# Mutating a nanobody against molybdopterin-guanine dinucleotide biosynthesis protein B

A phenylalanine sits in a helix at the very end of molybdopterin-guanine dinucleotide biosynthesis protein B, offering an aromatic ring at a site made mostly of loops. This protein is the target, and the binder is a 116-residue nanobody. All structures and binding effects described here are computed predictions, and none comes from experiment.

Target sequence: MRTARAAAKTPVLSIIGRSGSGKTALLVRLVRRLSRKGWRIGTIKHCRHGFEADRPGKDSFRHFQAGASASMAVSPKMLAVVRRLKCPLSLASVVKEHLPGMDLVLAEGFKRERFPRIEVWRRAVGEAPVTAPGDARLVALVTDRPLPGYRQPQFHPSRVQDIVEFIEEEFL

Starting nanobody: EVQLVESGGGQVETGGSLRLSCQASGSISRILSQAWFRQRPGKEREFVATIYVSSGATTYGSSVKGRFTISRDNAKSTVYLQMNSLKPEDTAVYYCYALIASGESWGQGTQVTVSS

This is the structural model for those sequences.
């Protein structure tokens, strides 16, 4: 039985990495494993250049494109909401307002936010990690080769179970 | 929710030593790391030292490595910064920092002044 978190703020863990590092692939595998274990997992992705939440031609997309401030699609098992924002939302505010009741939120990106992070790094990307070795926010690395200078735990991306166990121990 | 209380700041001559303390209080069952930062007059806040709670591993900024030591008393949830061989360039407001699963917390800062 998981501990109730009604009085404490929801844990949030960012998955950071340069383009092509494999951060999305890792996040998907983590969601799958953690969800199978019964954890309620929320996710957030930082879309710097915008996104389309619906396909052109769908009824809810037509409502939104016509100027609705918010539109919803509701089924017996699923809710989708698209909302126009007057100002950018912080990661903390999104978690509080839109992801209540989660055991853990995994955020893809949001590298400027002040939350714990795992950085995914691959040698093939050809650049240094985004996060400096001394950055207190960095709790672990997921790397295809050991990175000297980093004192945090380093996991190979193929060892997903080890990463899941780390997350359970430190966040759950 | 974590509250951080710093102590140990003050004035010292060049070459001297100070020890900063920062006690964490509140619900502190999941502190991931603790750190010290400093802000020198007219400068951006900069990293000084970090300790990772589970492993005990430490990292240091290049300007303080070999002179400063971060340590933690886990039973008291207190982090220390032992500052030796102090230089006028170490004059700054020193901030205690804690990373918890839901975010970060900062102390209010303590002044360290190193006189020539």
């Amino acid at each position: 039985m998981r501990t109730a978190r009604a009085a404490a703020k929801t844990p949030v863990l960012s998955i950071i990495g340069r383009s092509g590092s494999g951060k999305t692939a890792l996040l998907v595998r983590l969601v799958r494993r953690l969800s199978r274990k019964g954890w309620r997992i929320g996710t957030i992705k930082h879309c710097r250049h915008g996104f389309e939440a619906d396909r052109p031609g769908k009824d809810s997309f037509r409502h939104f494109q016509a100027g609705a401030s918010a539109s919803m699609a509701v089924s017996p098992k699923m809710l989708a909401v698209v909302r126009r924002l007057k100002c950018p939302l912080s990661l903390a505010s999104v978690v509080k307002e839109h992801l209540p009741g989660m055991d853990l939120v995994l955020a893809e990106g949001f590298k400027r936010e002040r939350f714990p992070r795992i950085e995914v790094w691959r040698r093939a990307v050809g650049e240094a990690p985004v996060t400096a070795p001394g950055d207190a926010r960095l709790v672990a690395l997921v790397t295809d080769r050991p990175l000297p200078g980093y004192r945090q735990p380093q996991f190979h991306p193929s060892r997903v179970q080890d990463i899941v166990e780390f997350i359970e121990e430190e966040f759950l | 929710e974590v509250q951080l209380v710093e102590s140990g700041g003050g004035q010292v001559e060049t070459g001297g030593s100070l020890r900063l303390s920062c006690q964490a209080s509140g619900s502190i069952s999941r502190i991931l790391s603790q750190a010290w930062f400093r802000q020198r007059p007219g400068k951006e806040r900069e990293f000084v030292a970090t300790i990772y709670v589970s492993s005990g591993a430490t990292t240091y900024g290049s300007s303080v490595k070999g002179r400063f030591t971060i340590s933690r008393d886990n039973a008291k949830s207190t982090v220390y910064l032992q500052m030796n061989s102090l230089k006028p360039e170490d004059t700054a407001v020193y901030y205690c920092y804690a990373l918890i699963a839901s975010g970060e917390s900062w102390g209010q800062g303590t002044q360290v002044t190193v006189s020539s």

Residues are numbered sequentially along each chain, without an antibody numbering scheme. Each round mutates the template, meaning the best design so far, and is compared with it.

## Round 1: R30K+L32V+T50R

R30K+L32V+T50R, spanning the binding loops CDR1 and CDR2, is predicted to destabilize the complex. K30 keeps the arginine's contacts. L32 lies against target P116, V139, E170 and F171, but the shorter valine retains only F171. R50 loses the threonine's hydrogen bond to the target G134 backbone, and the nanobody shifts. The individual effects cannot be separated.

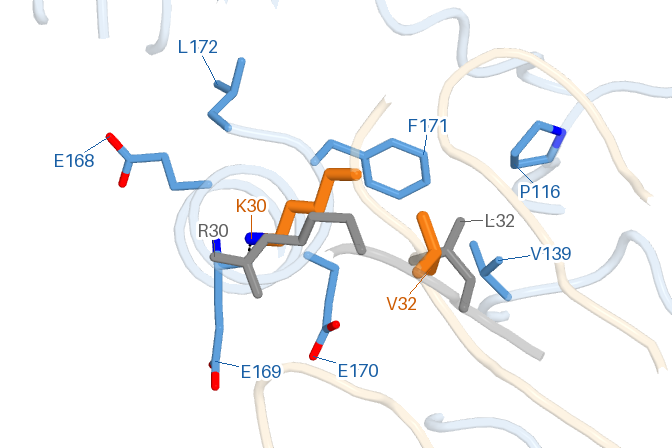
L32V and R30K near target P116, V139, E169, E170 and F171, with old side chains gray, new ones orange and target residues blue. Here and below, any dashes link polar atoms that lie close in one sampled model; the text goes by what most predictions agree on, which may be fewer bonds.

## Round 2: S102Y

S102Y, in CDR3, is predicted to be neutral. Tyrosine rests against target K9 just as serine does, so the ring finds no additional partner. The template stays unchanged.

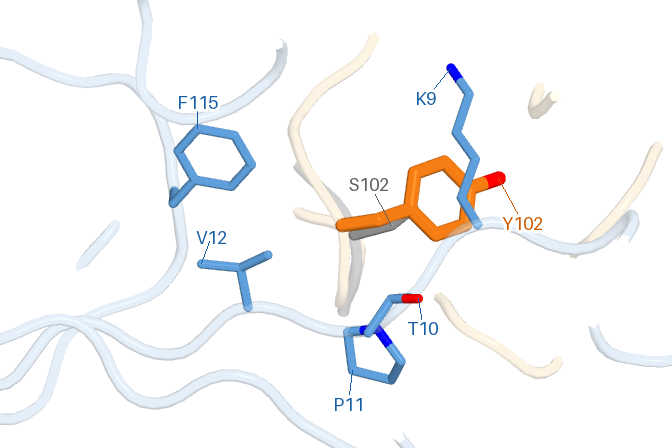
S102Y beside target K9, T10 and P11.

## Round 3: Y52I

With Y52I, in CDR2, the modelled interaction is about as strong as before. Isoleucine preserves packing against target Q152 but cannot reproduce the tyrosine's hydrogen bonds to Q152 and the D135 backbone. Those bonds appear dispensable here, though the template keeps its tyrosine.

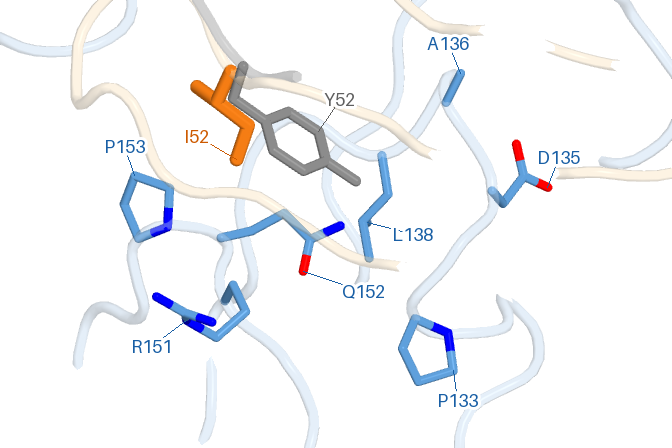
Y52I with target D135, R151 and Q152.

## Round 4: Y52R

Y52R is also predicted to be neutral and is not kept. Arginine leaves the tyrosine's partners and lies against target P153. Binder S33 and T50 lose hydrogen bonds to the target backbone, while binder R30 gains one, perhaps in partial compensation.

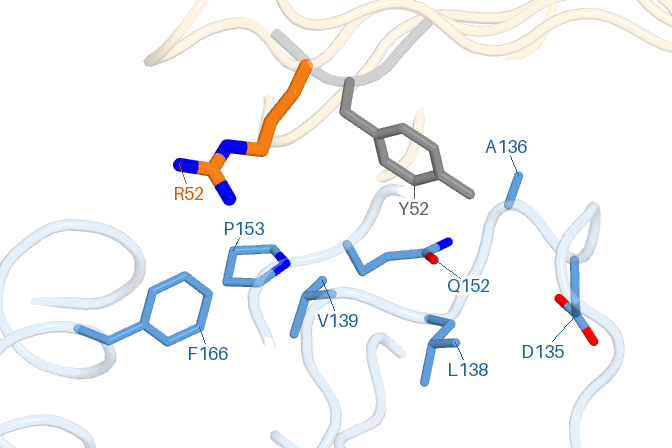
Y52R among target D135, Q152 and P153.

## Round 5: Y52H+T58S+A101G

The modelled interaction gets weaker with Y52H+T58S+A101G. In CDR2, H52 finds no lasting partner, and S58 only grazes target R151, which the T58 backbone hydrogen-bonds. In CDR3, glycine keeps the backbone bond to target V12 but lacks the methyl group that meets P11 and F171. Any of these losses could contribute.

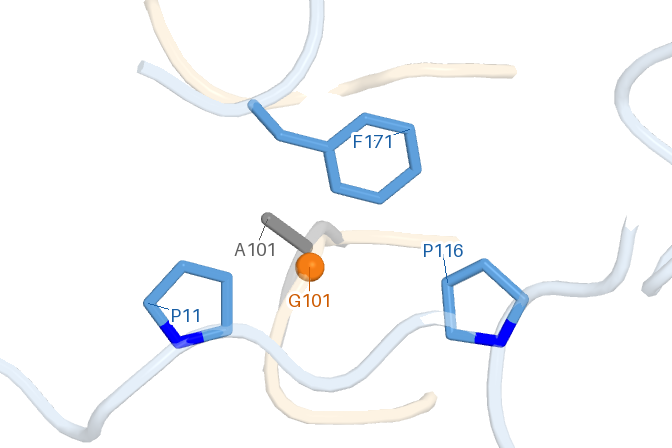
A101G opposite target P11, P116 and F171.

## Round 6: T59E

The CDR2 mutation T59E is predicted to be deleterious. Glutamate might seem a natural partner for target R151, yet it merely packs there, as threonine does, without forming a salt bridge. Meanwhile, binder L32, S33 and F47 lose contacts with target V139, A136 and G134, respectively, which may explain the cost.

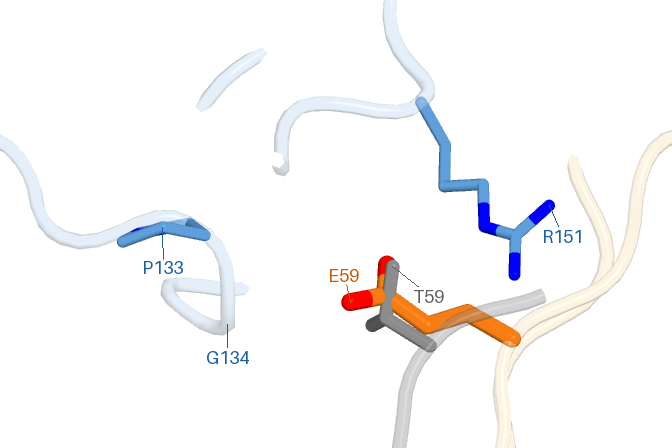
T59E near target P133, G134 and R151.

## Round 7: L99I

L99I, in CDR3, is predicted to stabilize the complex. Isoleucine retains the leucine's contacts with target P116 and R137 and adds A136. Binder S33 also settles against target A136, and binder T59 against target G134, although binder R30 loses a hydrogen bond. Branching closer to the backbone seems to fit these target loops better. L99I enters the template.

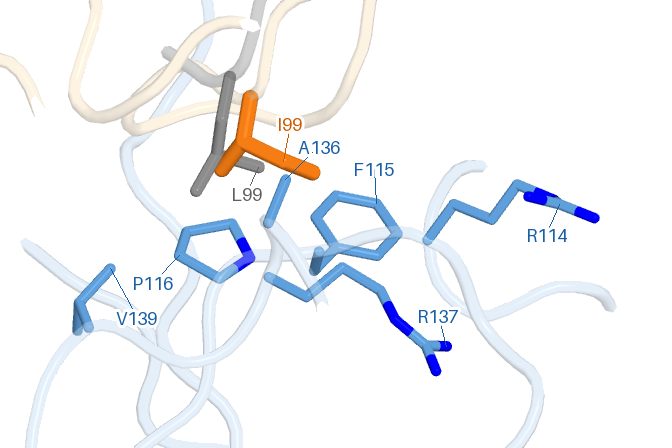
L99I with target P116, A136 and R137.

## Round 8: I99K

I99K is predicted to destabilize the complex severely. No reliable binding arrangement emerges, so the lysine's contacts are unknown. A plausible cause is the cost of burying a charge where isoleucine meets target P116 and A136, close to the positive R137.

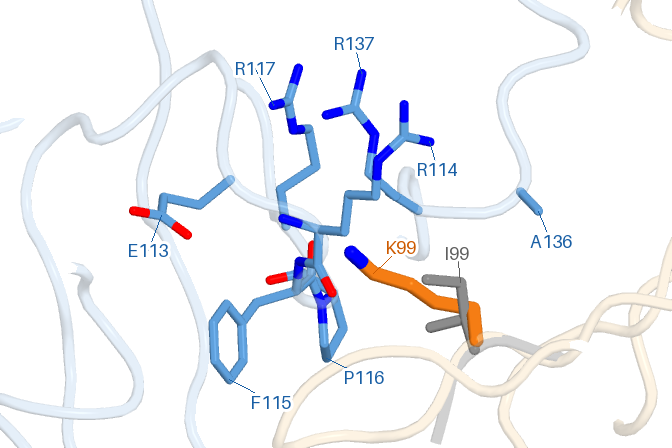
I99K laid onto the template's pose, near target P116, A136 and R137.

## Round 9: S33F+T50I+I99F

With S33F+T50I+I99F, which alters every CDR, the modelled interaction gets much weaker. The variant cannot be placed on the target with confidence. All the replaced residues touch target A136, and S33 and T50 also hydrogen-bond to its loop. Larger, nonpolar side chains may crowd this loop, but no single mutation can be blamed.

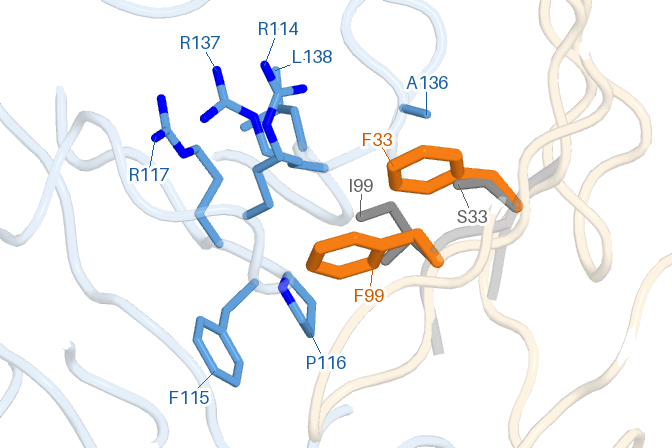
I99F and S33F superimposed on the template's pose, around target P116, A136 and R137.

## Round 10: S102T

S102T leaves the predicted stability essentially unchanged. Threonine, like serine, contacts target K9, and its extra methyl group brings nothing new. Serine remains in the template.

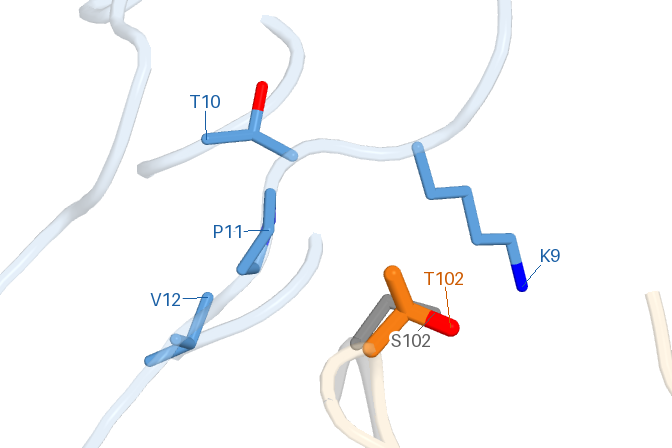
S102T alongside target K9, T10 and P11.

## Round 11: Y52R

On the template carrying I99, Y52R is predicted to be deleterious. Arginine trades the tyrosine's hydrogen bonds with target P133, D135 and Q152 for contacts with V139, P153 and F166 and a salt bridge to E170. However, binder S33 and T50 lose their hydrogen bonds, and T50 also parts from target A136. The new salt bridge apparently cannot offset the losses.

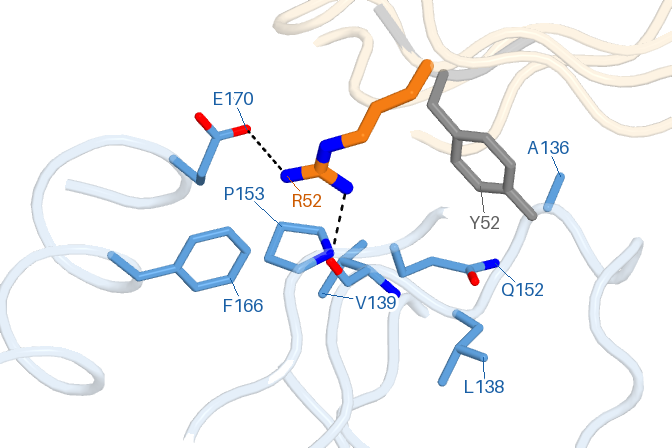
Y52R near target V139, P153, F166 and E170.

## Round 12: Y52S

Y52S makes the modelled interaction far weaker. Serine holds no persistent contact with the target, and binder S33 and T50 no longer pack against target A136. Although serine keeps a hydroxyl group, it is probably too short to reach the tyrosine's partners.

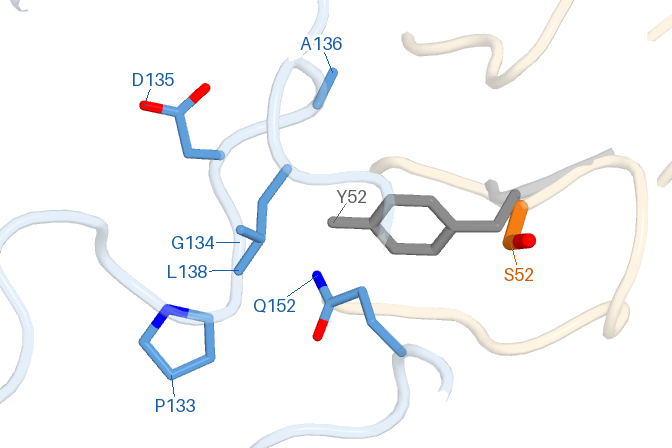
Y52S with target P133, D135, A136 and Q152.

## Round 13: Y52N

Y52N is predicted to destabilize the complex. Asparagine only brushes target L138, V139 and Q152, replacing none of the tyrosine's hydrogen bonds, and the same packing around target A136 disappears. Small polar residues seem to leave this position underfilled.

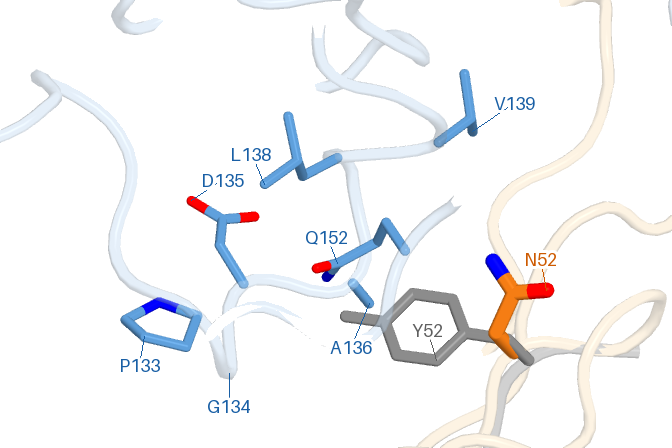
Y52N beside target L138, V139 and Q152.

## Round 14: S33R

S33R, in CDR1, is predicted to be strongly deleterious. Serine sits against target A136 and hydrogen-bonds to its backbone, whereas the arginine variant yields no trustworthy bound structure. A long, positive side chain probably lacks room here, and target R137 may repel it.

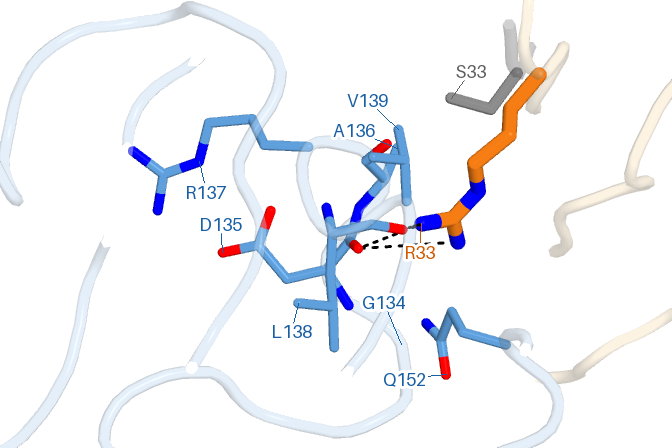
S33R overlaid on the template's pose, near target D135, A136 and R137.

## Round 15: I100T+A101I+S102Y

The modelled interaction gets stronger with I100T+A101I+S102Y, all in CDR3. Residue 100 hardly engages target P116 in either form. I101 keeps the backbone bond to target V12 and presents a larger nonpolar group to P11 and F171. Y102 extends along target K9, T10 and P11, and binder E104 gains a backbone bond to target R114.

Since S102Y alone is predicted to be neutral in round 2, its broader contact may depend on its neighbours. The credit cannot be divided, and all three mutations join the template.

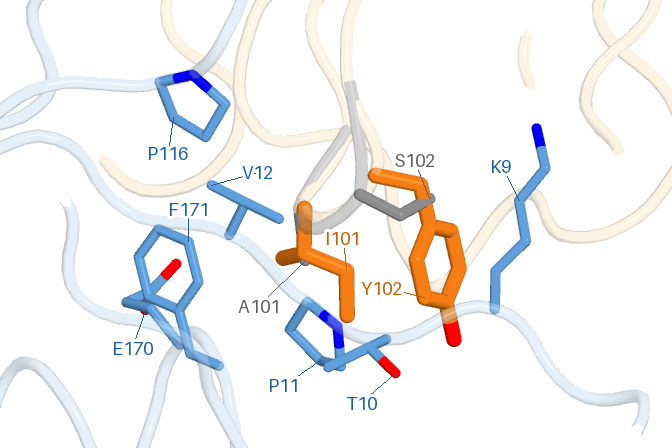
A101I and S102Y with target K9, T10, P11, V12 and F171.

## Round 16: L32V

By itself, L32V is predicted to destabilize the complex greatly. Leucine bridges target P116, V139 and F171, while valine reaches only V139. With no other contact changing, the leucine's reach across this hydrophobic patch is the likely explanation. The same shortening may contribute in round 1.

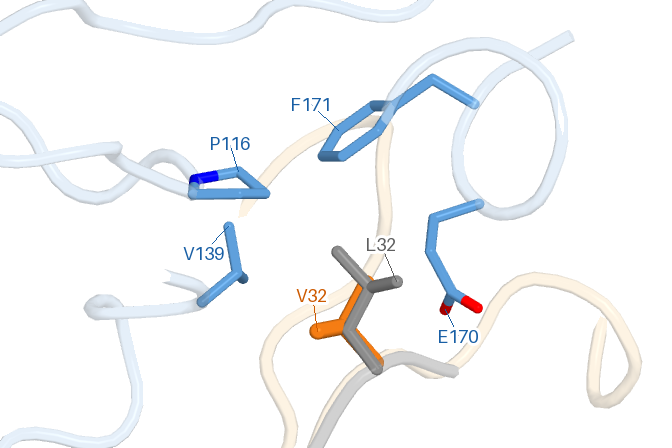
L32V facing target P116, V139, E170 and F171.

## Round 17: Y52I

On the template with the remodelled CDR3, Y52I is predicted to be beneficial. Isoleucine gives up the tyrosine's hydrogen bonds but lies against target R151 as well as Q152. Binder T58 gains a backbone hydrogen bond with target R151, and binder I99 reaches target F115, although binder S33 loses its hydrogen bond.

These gains are absent in round 3, which suggests that the mutation's value depends on the surrounding interface. Y52I is carried forward.

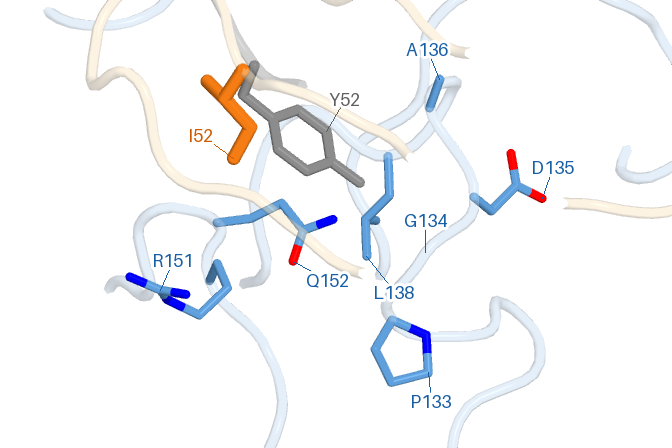
Y52I near target P133, D135, R151 and Q152.

## Round 18: I99L

The reversion I99L makes the modelled interaction much weaker. Leucine retains target P116 and R137 but loses F115 and A136. Binder T50 and T59 also lose contacts with target G134, while binder S33 exchanges packing for its former hydrogen bond. Because leucine and isoleucine are isomers, the difference probably comes from shape. The template keeps I99.

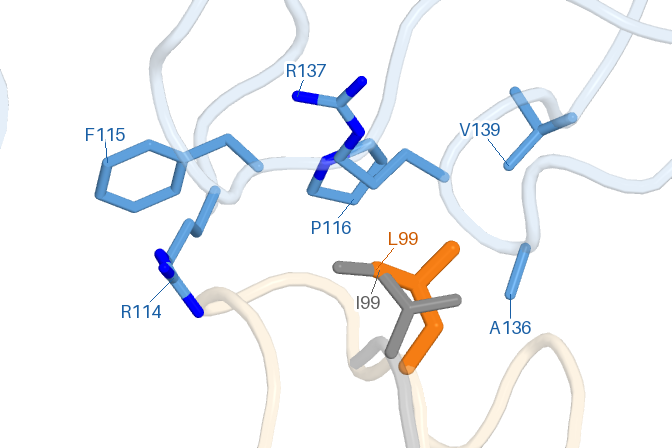
I99L among target F115, P116, A136 and R137.

## The resulting design

The best design is that of round 17, carrying Y52I+L99I+I100T+A101I+S102Y. Its interface is modelled with confidence, and its predicted interaction is far stronger than that of the starting nanobody.

Final sequence: EVQLVESGGGQVETGGSLRLSCQASGSISRILSQAWFRQRPGKEREFVATIIVSSGATTYGSSVKGRFTISRDNAKSTVYLQMNSLKPEDTAVYYCYAITIYGESWGQGTQVTVSS

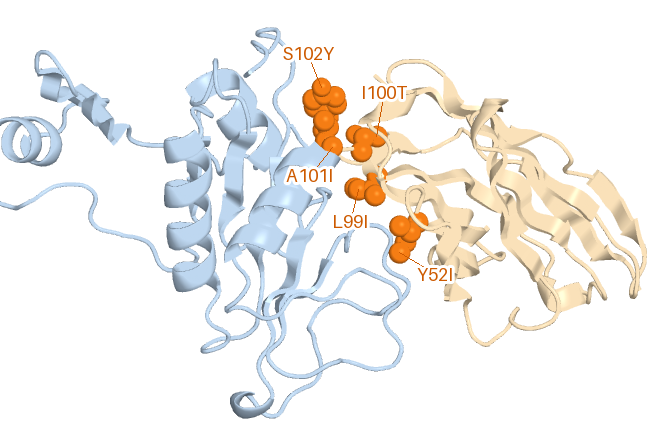
The whole final complex, with the target pale blue, the binder pale orange and side chains that differ from the start as orange spheres.

## What this target wants from a binder

The predictions favor closely fitted aliphatic side chains at the centre of the interface. Leucine at binder position 32 spans target P116, V139 and F171, and isoleucine at 99 fits against target F115, P116, A136 and R137. Even the conservative mutations L32V and I99L carry large predicted costs.

In CDR3, I101 and Y102 are favored as a set with T100. They cover target K9 to P11 and F171, supported by a backbone bond to target V12 and a salt bridge from binder E104 to target R114. Binder position 52 appears to need enough bulk to pack against the target, and with this CDR3, isoleucine against target R151 and Q152 is preferred to tyrosine. Around target G134 and A136, the models support keeping the binder's small S33 and T50.

The predictions argue against arginine at binder position 33, lysine at 99, glutamate at 59 and small polar residues at 52. No mutation that introduces a charge gives a predicted gain, so shape appears to be the better guide at this site.